Our target was the N-terminal domain-containing protein from Streptococcus sobrinus annotated as a signal transduction response regulator and propionate catabolism activator. The site was a patch of loops bordered by helix ends and a short stretch of strand.

Target sequence: MMPTVKVLGIAPYRELQQSMSEVSKQFPDIEIDTCLANLDSAKEIVKSVSPHQYDAILSRGGTADLIKDMINIPVIDVSISL

Starting antibody Fv: VH: QVQLQESGPGLVKPSETLSLTCTVSGGFDEEEVDVWGWIRQPPGKGLEWIGSIWNLENTEYNPSLKSRVTISVDTSKNQFSLKMNSMTAADTAVYYCAREDFDFDEESNIYASSGAFYWGQGTLVTVSS VL: QSALTQPPSVSGAPGQRVAISCTGSSAFAGERMRVHWYQQLPRTAPKLLIYGNNKRASGVPDRFSGSQSGTSASLVITGLQPEDEADYFCQSYLRSLNAAVFGTGTKVTVL

The predicted pose of the binder on its target:
Amino acid sequence: MMPTVKVLGIAPYRELQQSMSEVSKQFPDIEIDTCLANLDSAKEIVKSVSPHQYDAILSRGGTADLIKDMINIPVIDVSISL
Amino acid sequence: QVQLQESGPGLVKPSETLSLTCTVSGGFDEEEVDVWGWIRQPPGKGLEWIGSIWNLENTEYNPSLKSRVTISVDTSKNQFSLKMNSMTAADTAVYYCAREDFDFDEESNIYASSGAFYWGQGTLVTVSS
Amino acid sequence: QSALTQPPSVSGAPGQRVAISCTGSSAFAGERMRVHWYQQLPRTAPKLLIYGNNKRASGVPDRFSGSQSGTSASLVITGLQPEDEADYFCQSYLRSLNAAVFGTGTKVTVL
Repeated sequence: MMPTVKVLGIAPYRELQQSMSEVSKQFPDIEIDTCLANLDSAKEIVKSVSPHQYDAILSRGGTADLIKDMINIPVIDVSISL
Repeated sequence: QVQLQESGPGLVKPSETLSLTCTVSGGFDEEEVDVWGWIRQPPGKGLEWIGSIWNLENTEYNPSLKSRVTISVDTSKNQFSLKMNSMTAADTAVYYCAREDFDFDEESNIYASSGAFYWGQGTLVTVSS
Repeated sequence: QSALTQPPSVSGAPGQRVAISCTGSSAFAGERMRVHWYQQLPRTAPKLLIYGNNKRASGVPDRFSGSQSGTSASLVITGLQPEDEADYFCQSYLRSLNAAVFGTGTKVTVL
């Protein structure tokens, strides 16, 4: 049994939140908790997150840039250049 | 390197509240995400984590102690503090303040977290009538 | 009982190898286990030796090494020296309890 990787997904809109949830179902060794948060609410979530609770944070674009320096675990920017 | 210094009374009467402070040399860096903790060790025994505080106000406590413990930060004094209510003889121990250090593990890549402790010198607290 | 169990004592002669186990309870099953090790000399504060399972802290000699597999970890001291006589503690974080947990401690005696 492989250890479960715990990930927090911070999605600025519902479609991305749904995509993160669908990805979680494809990878049984990854557990993604998702939340819907804009720039300011994303900061508040990250401030309160225990530094031990997650192995990584998934986020997008400006939100990812904003929170990268606020937490001691990796923030993965899933932005697509369009 | 941050240095830590515990201060407070060495003797506490049963049922009273312990109050300790830890002075952080160089102060708190608002641009750094630091985690600060309290750990204790009864004489001749093992180590017990009491709790930690990060981002000035977010706390986690040992579930067995949570009902009587409060950790707080005073940035104007460069200190964080421990209050523990209802002290008993079983609470006699050396109390340490500590910094929890987190490091990105490039070998594990994205899944790094360490949470290792860097310790102050410790202060003995005796609970006795 | 403790979530991390260590042998109470181990011993070795100077120059020999000793190993200290750190065994996690079933509460660690399925968790990504990251183990740290501390040396505590008599009447002193613990000092970090190994972090993140196998990385040596600054200034720690390479005769100290750590490993982790399954729900267990090990600290190995090779070339045992008299100054290695101390108490050693493993430590990890248990997500199910949101708590840092320390091992039961091991006294290393140099014969």

Every complex here was modeled and every binding outcome predicted, with nothing measured. Numbering is sequential along each chain, and residues without a heavy-chain or light-chain label belong to the target.

At the start, heavy-chain Trp54 lay along Ser48 to Pro51 and hydrogen-bonded to the backbone of Lys47 and Val49. Heavy-chain Glu100 and light-chain Tyr93 met His52, while light-chain Arg95 formed a salt bridge with Asp55.

Trial 1 combined heavy-chain F104R with light-chain Y93F and R95P, and ranked far lower than its parent, the best design so far. No reliable pose emerged. Proline could not have reproduced the arginine's salt bridge or its hydrogen bonds to the His52 and Gln53 backbone, though any of the edits may have contributed.

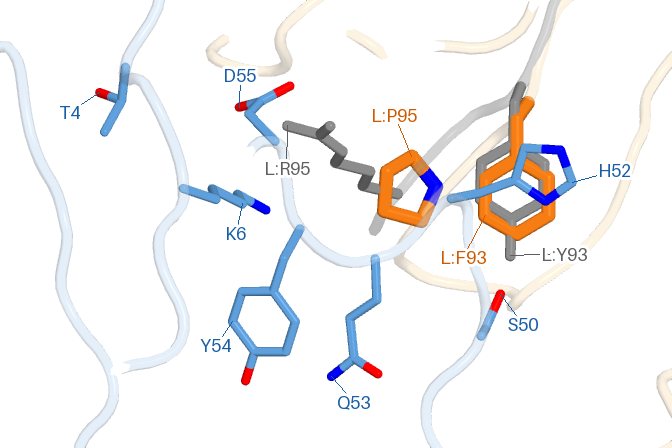
Light-chain R95P and Y93F are shown near His52, Gln53 and Asp55, with old side chains gray, new ones orange and target residues blue. In every panel, a dashed line is a polar contact in that particular model; the description keeps to bonds found in a majority of the models.

In trial 2, heavy-chain N55A was predicted to be beneficial and was carried forward. This CDR-H2 position traded a hydrogen bond to the Lys47 backbone for packing against that residue. Heavy-chain Glu31 gained a salt bridge to Lys43, and heavy-chain Val33 switched its backbone hydrogen bond from Asn72 to Met70. Perhaps the smaller side chain let the neighboring loop settle.

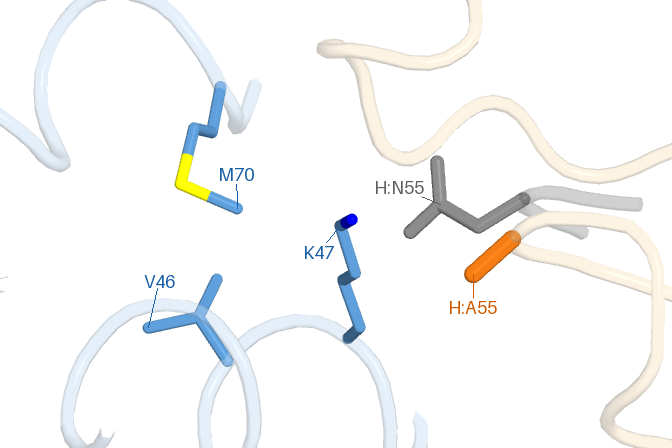
Heavy-chain N55A appears with Val46, Lys47 and Met70.

Trial 3, heavy-chain V35N and Y111T with light-chain R32V, ranked lower. Heavy-chain Asn35 still touched Pro51, light-chain Val32 still touched Val5, and the threonine reached Pro74. The Lys43 salt bridge disappeared, however, a possible cost that could not be assigned to one edit.

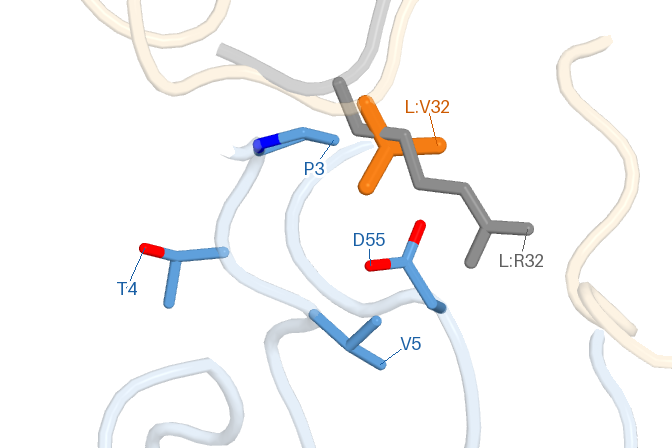
Light-chain R32V is drawn beside Pro3, Thr4 and Val5.

Heavy-chain A55R with light-chain G30R and R95Y made up trial 4, predicted to be severely damaging. The binder could not be placed with confidence. Crowding at Lys47 and removal of the charge facing Asp55 were both plausible causes.

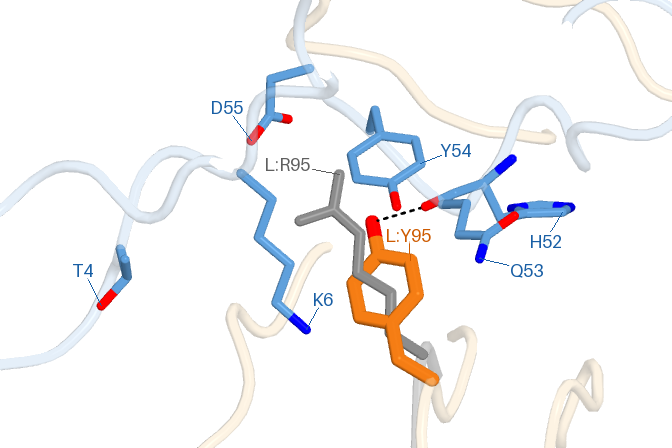
Light-chain R95Y appears with His52, Gln53 and Asp55.

Trial 5 introduced heavy-chain F102V and F104Y in CDR-H3 and ranked lower. The old rings had made little contact, and neither replacement held any steadily. The pose shifted, losing the Lys43 salt bridge and the Met70 backbone bond, which suggested an indirect effect through loop shape.

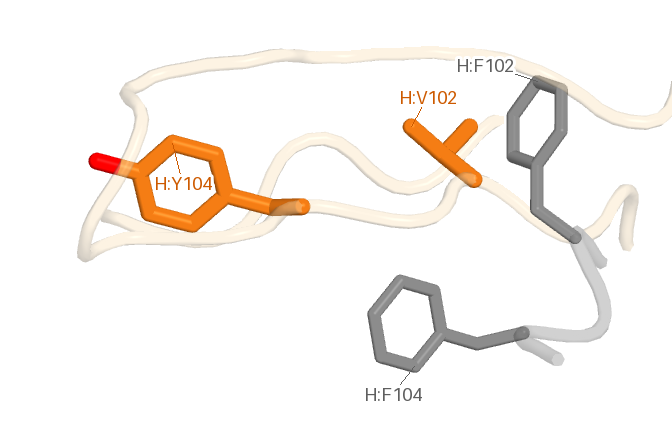
Heavy-chain F102V and F104Y are shown with the old binder overlaid on the new pose and no target residue close enough to draw.

In trial 6, heavy-chain Y111K and S113V with light-chain G30L were predicted to be harmful. The lysine reached Asn72, but the valine gave up the serine's glancing contacts around His52 and Asp55, and the leucine only grazed Pro3 and Thr4. Light-chain Asn98 also lost its hydrogen bond to Gln53, which may have mattered.

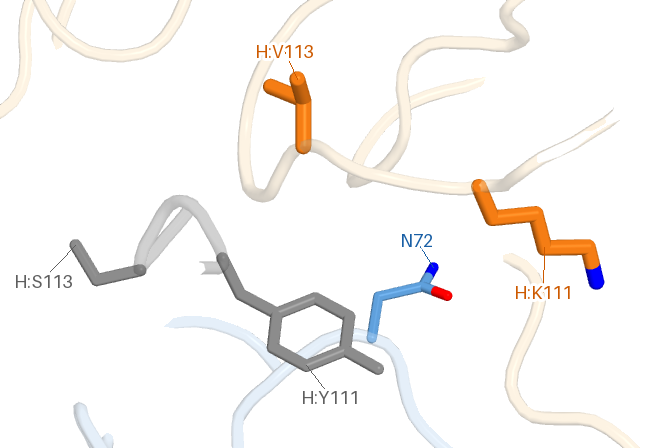
Heavy-chain Y111K and S113V appear near Asn72, with the old binder overlaid on the new pose.

Trial 7, heavy-chain E32R, S113H and G115I, ranked higher and became the parent. All three positions had only brushed the target. Now the arginine lay against Met70 and hydrogen-bonded to Asn72 and the Asp69 backbone, the histidine met Ile73 and Pro74, and the isoleucine covered Pro51 and His52. Heavy-chain Asp101 also gained a hydrogen bond to Asn72. Filling gaps and removing a negative charge near Asp69 probably helped, though the credit belonged to the set.

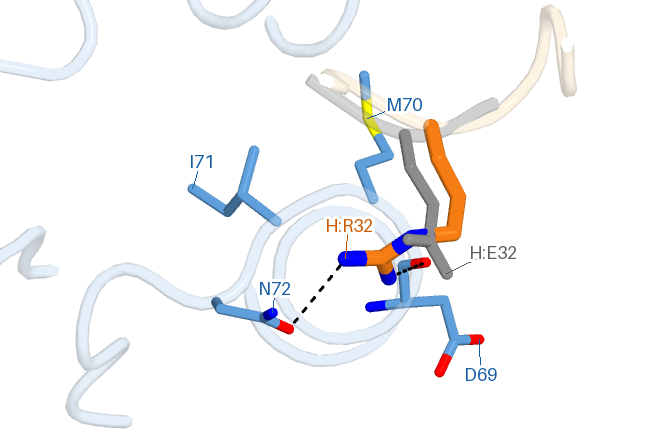
Heavy-chain E32R is drawn with Asp69, Met70 and Asn72.

Trial 8 tested heavy-chain F102V alone, and it was predicted to be neutral, so the parent stayed. Packing against Pro51, Asn72 and Ile73 dwindled to a faint touch on Asn72. The ring seemed dispensable in this background.

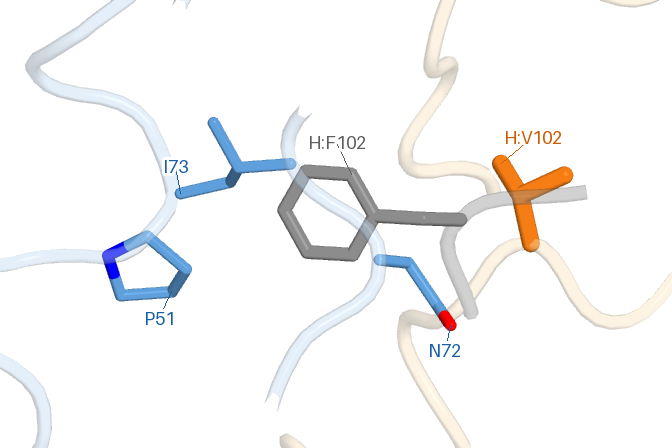
Heavy-chain F102V appears beside Pro51, Asn72 and Ile73.

Pairing heavy-chain D101E with light-chain Y93Q, trial 9 ranked far lower. The aspartate had bonded to Asn72, and the tyrosine had rested on His52. Losing an aromatic partner for that histidine may have hurt, but without a dependable pose the cause remained open.

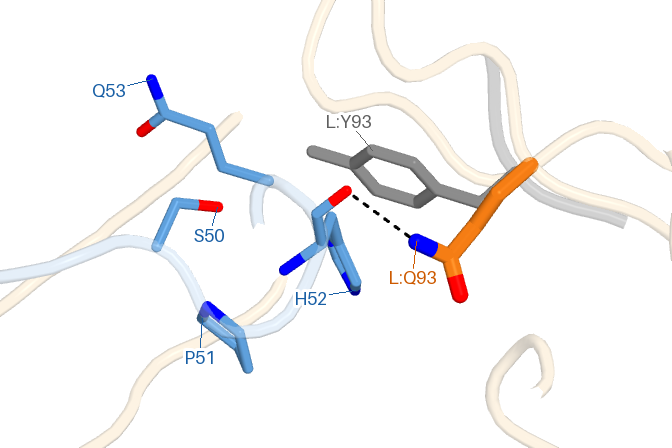
Light-chain Y93Q is shown with Pro51, His52 and Gln53.

Heavy-chain A55Y, in trial 10, was predicted to be deleterious. Tyrosine kept the Lys47 contact and added a hydrogen bond to the Met70 backbone, yet other heavy-chain residues lost contacts with Lys47, Asn72 and Ile73. Alanine had now outranked both asparagine and tyrosine, suggesting that small size mattered more here than a hydrogen bond.

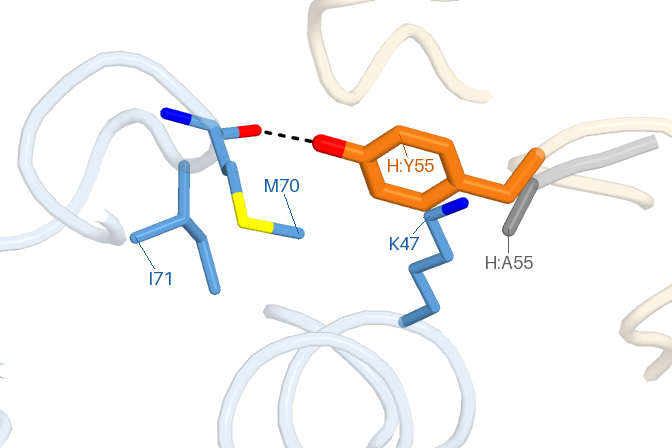
Heavy-chain A55Y appears with Lys47, Met70 and Ile71.

Trial 11 brought heavy-chain R32T, V33Y and I115H, and ranked far lower. Threonine lost the arginine's bonds to Asp69 and Asn72, and light-chain bonds to Gln53 vanished too. The tyrosine and histidine added hydrogen bonds to the Val49 and Pro51 backbone respectively, apparently too little compensation.

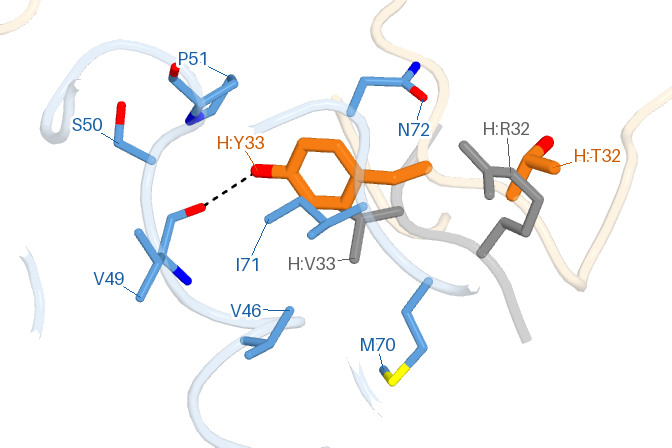
Heavy-chain V33Y and R32T are drawn with Val49, Pro51, Met70 and Asn72.

In trial 12, heavy-chain V35L and F104Y were predicted to be advantageous, and both were kept. Leucine packed against Pro51 as valine had, while neither aromatic ring held a stable target contact. The longer aliphatic chain may have fitted the proline better, but the contacts did not explain the gain.

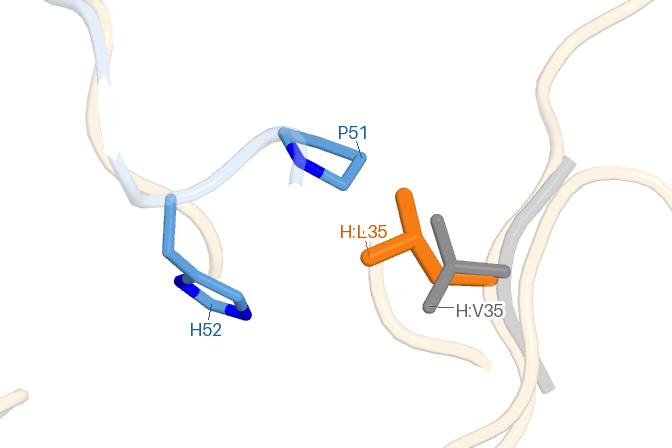
Heavy-chain V35L appears beside Pro51 and His52.

Trial 13, light-chain R95S alone, ranked far lower. The Asp55 salt bridge and the hydrogen bonds to His52 and Gln53 all disappeared. Serine presumably lacked the necessary reach and charge, and the proline and tyrosine tried earlier had likewise removed that charge.

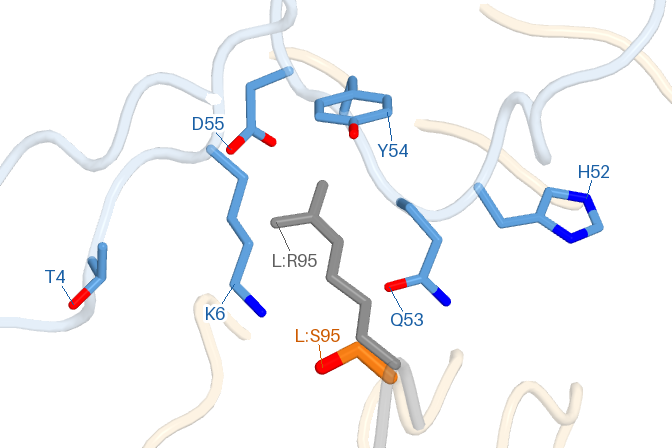
Light-chain R95S is shown with His52, Gln53 and Asp55.

Heavy-chain Y111M with light-chain R32K, in trial 14, was predicted to be tolerated but was not adopted. Methionine gave up the tyrosine's contact with Asn72, and lysine touched Pro3 instead of Thr4 and Val5. These contacts appeared adaptable.

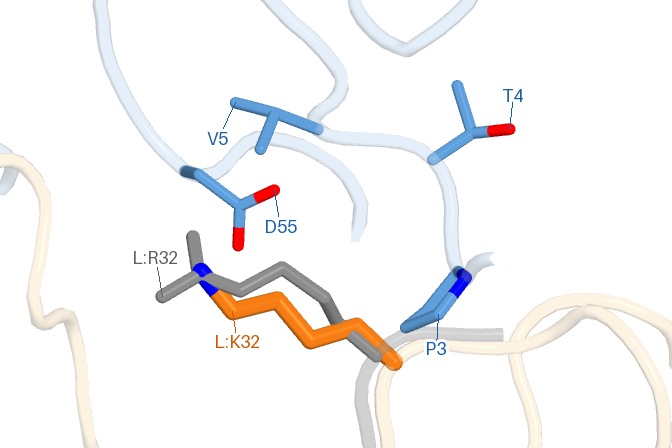
Light-chain R32K is drawn near Pro3, Thr4 and Val5.

Trial 15 made heavy-chain W54D, predicted to be highly deleterious. No trustworthy pose remained. Tryptophan had spread across Val49, Ser50 and Pro51 while bonding to the target backbone. Aspartate offered neither that broad surface nor a side-chain hydrogen-bond donor, a likely explanation.

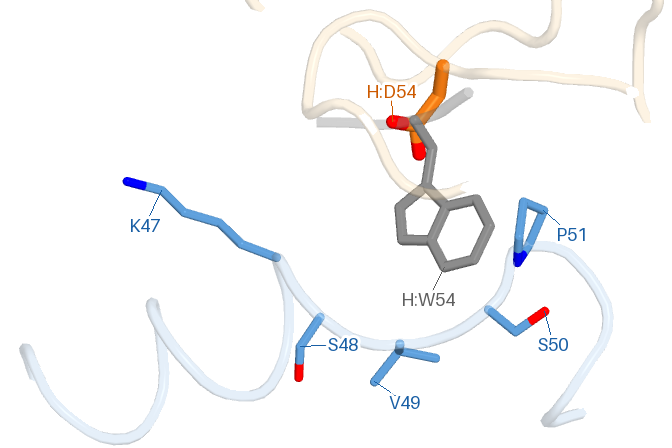
Heavy-chain W54D appears with Lys47 through Pro51.

In trial 16, heavy-chain D101I and light-chain R34N were predicted to be harmless, leaving the parent in place. The aspartate by then only skimmed Asn72, and neither the arginine nor the replacements engaged the target steadily. Light-chain Arg32 gained a salt bridge to Asp55 without an evident net benefit.

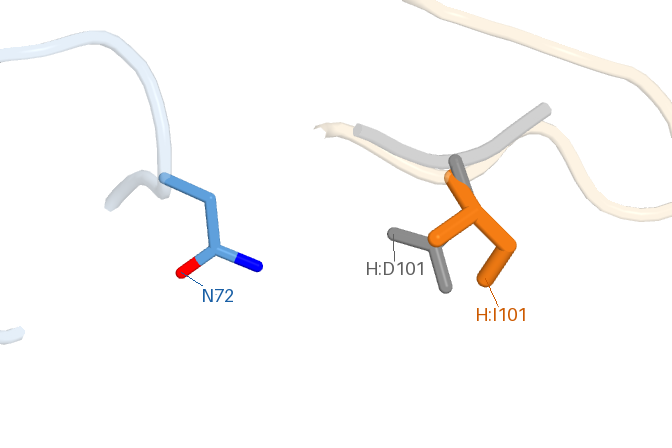
Heavy-chain D101I is shown near Asn72.

The best design was therefore that of trial 12, carrying heavy-chain E32R, V35L, N55A, F104Y, S113H and G115I. It ranked far higher than the start, with moderate confidence in its predicted interface.

Final sequence: VH: QVQLQESGPGLVKPSETLSLTCTVSGGFDEERVDLWGWIRQPPGKGLEWIGSIWALENTEYNPSLKSRVTISVDTSKNQFSLKMNSMTAADTAVYYCAREDFDYDEESNIYAHSIAFYWGQGTLVTVSS VL: QSALTQPPSVSGAPGQRVAISCTGSSAFAGERMRVHWYQQLPRTAPKLLIYGNNKRASGVPDRFSGSQSGTSASLVITGLQPEDEADYFCQSYLRSLNAAVFGTGTKVTVL

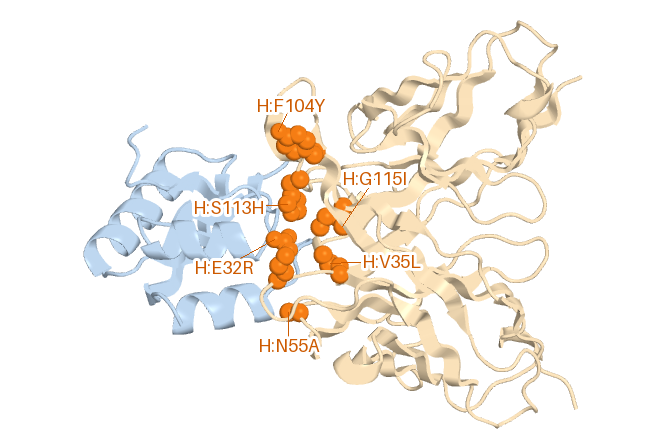
The whole final complex is shown with the target pale blue, the binder pale orange and side chains changed from the start as orange spheres.

So what did this target want? The predictions most clearly favored a broad aromatic at heavy-chain 54, lying over Val49 to Pro51, and a long positive side chain at light-chain 95, reaching Asp55. They also favored a small residue at heavy-chain 55, against Lys47. On the less direct evidence of grouped edits, they favored heavy-chain Arg32 near Asp69 and Asn72, aliphatic side chains at heavy-chain 35 and 115 around Pro51, heavy-chain His113 against Pro74, and light-chain Tyr93 against His52. They argued against bulk at heavy-chain 55, against short polar replacements for the tryptophan and arginine anchors, and against adding hydrogen bonds at the expense of established contacts.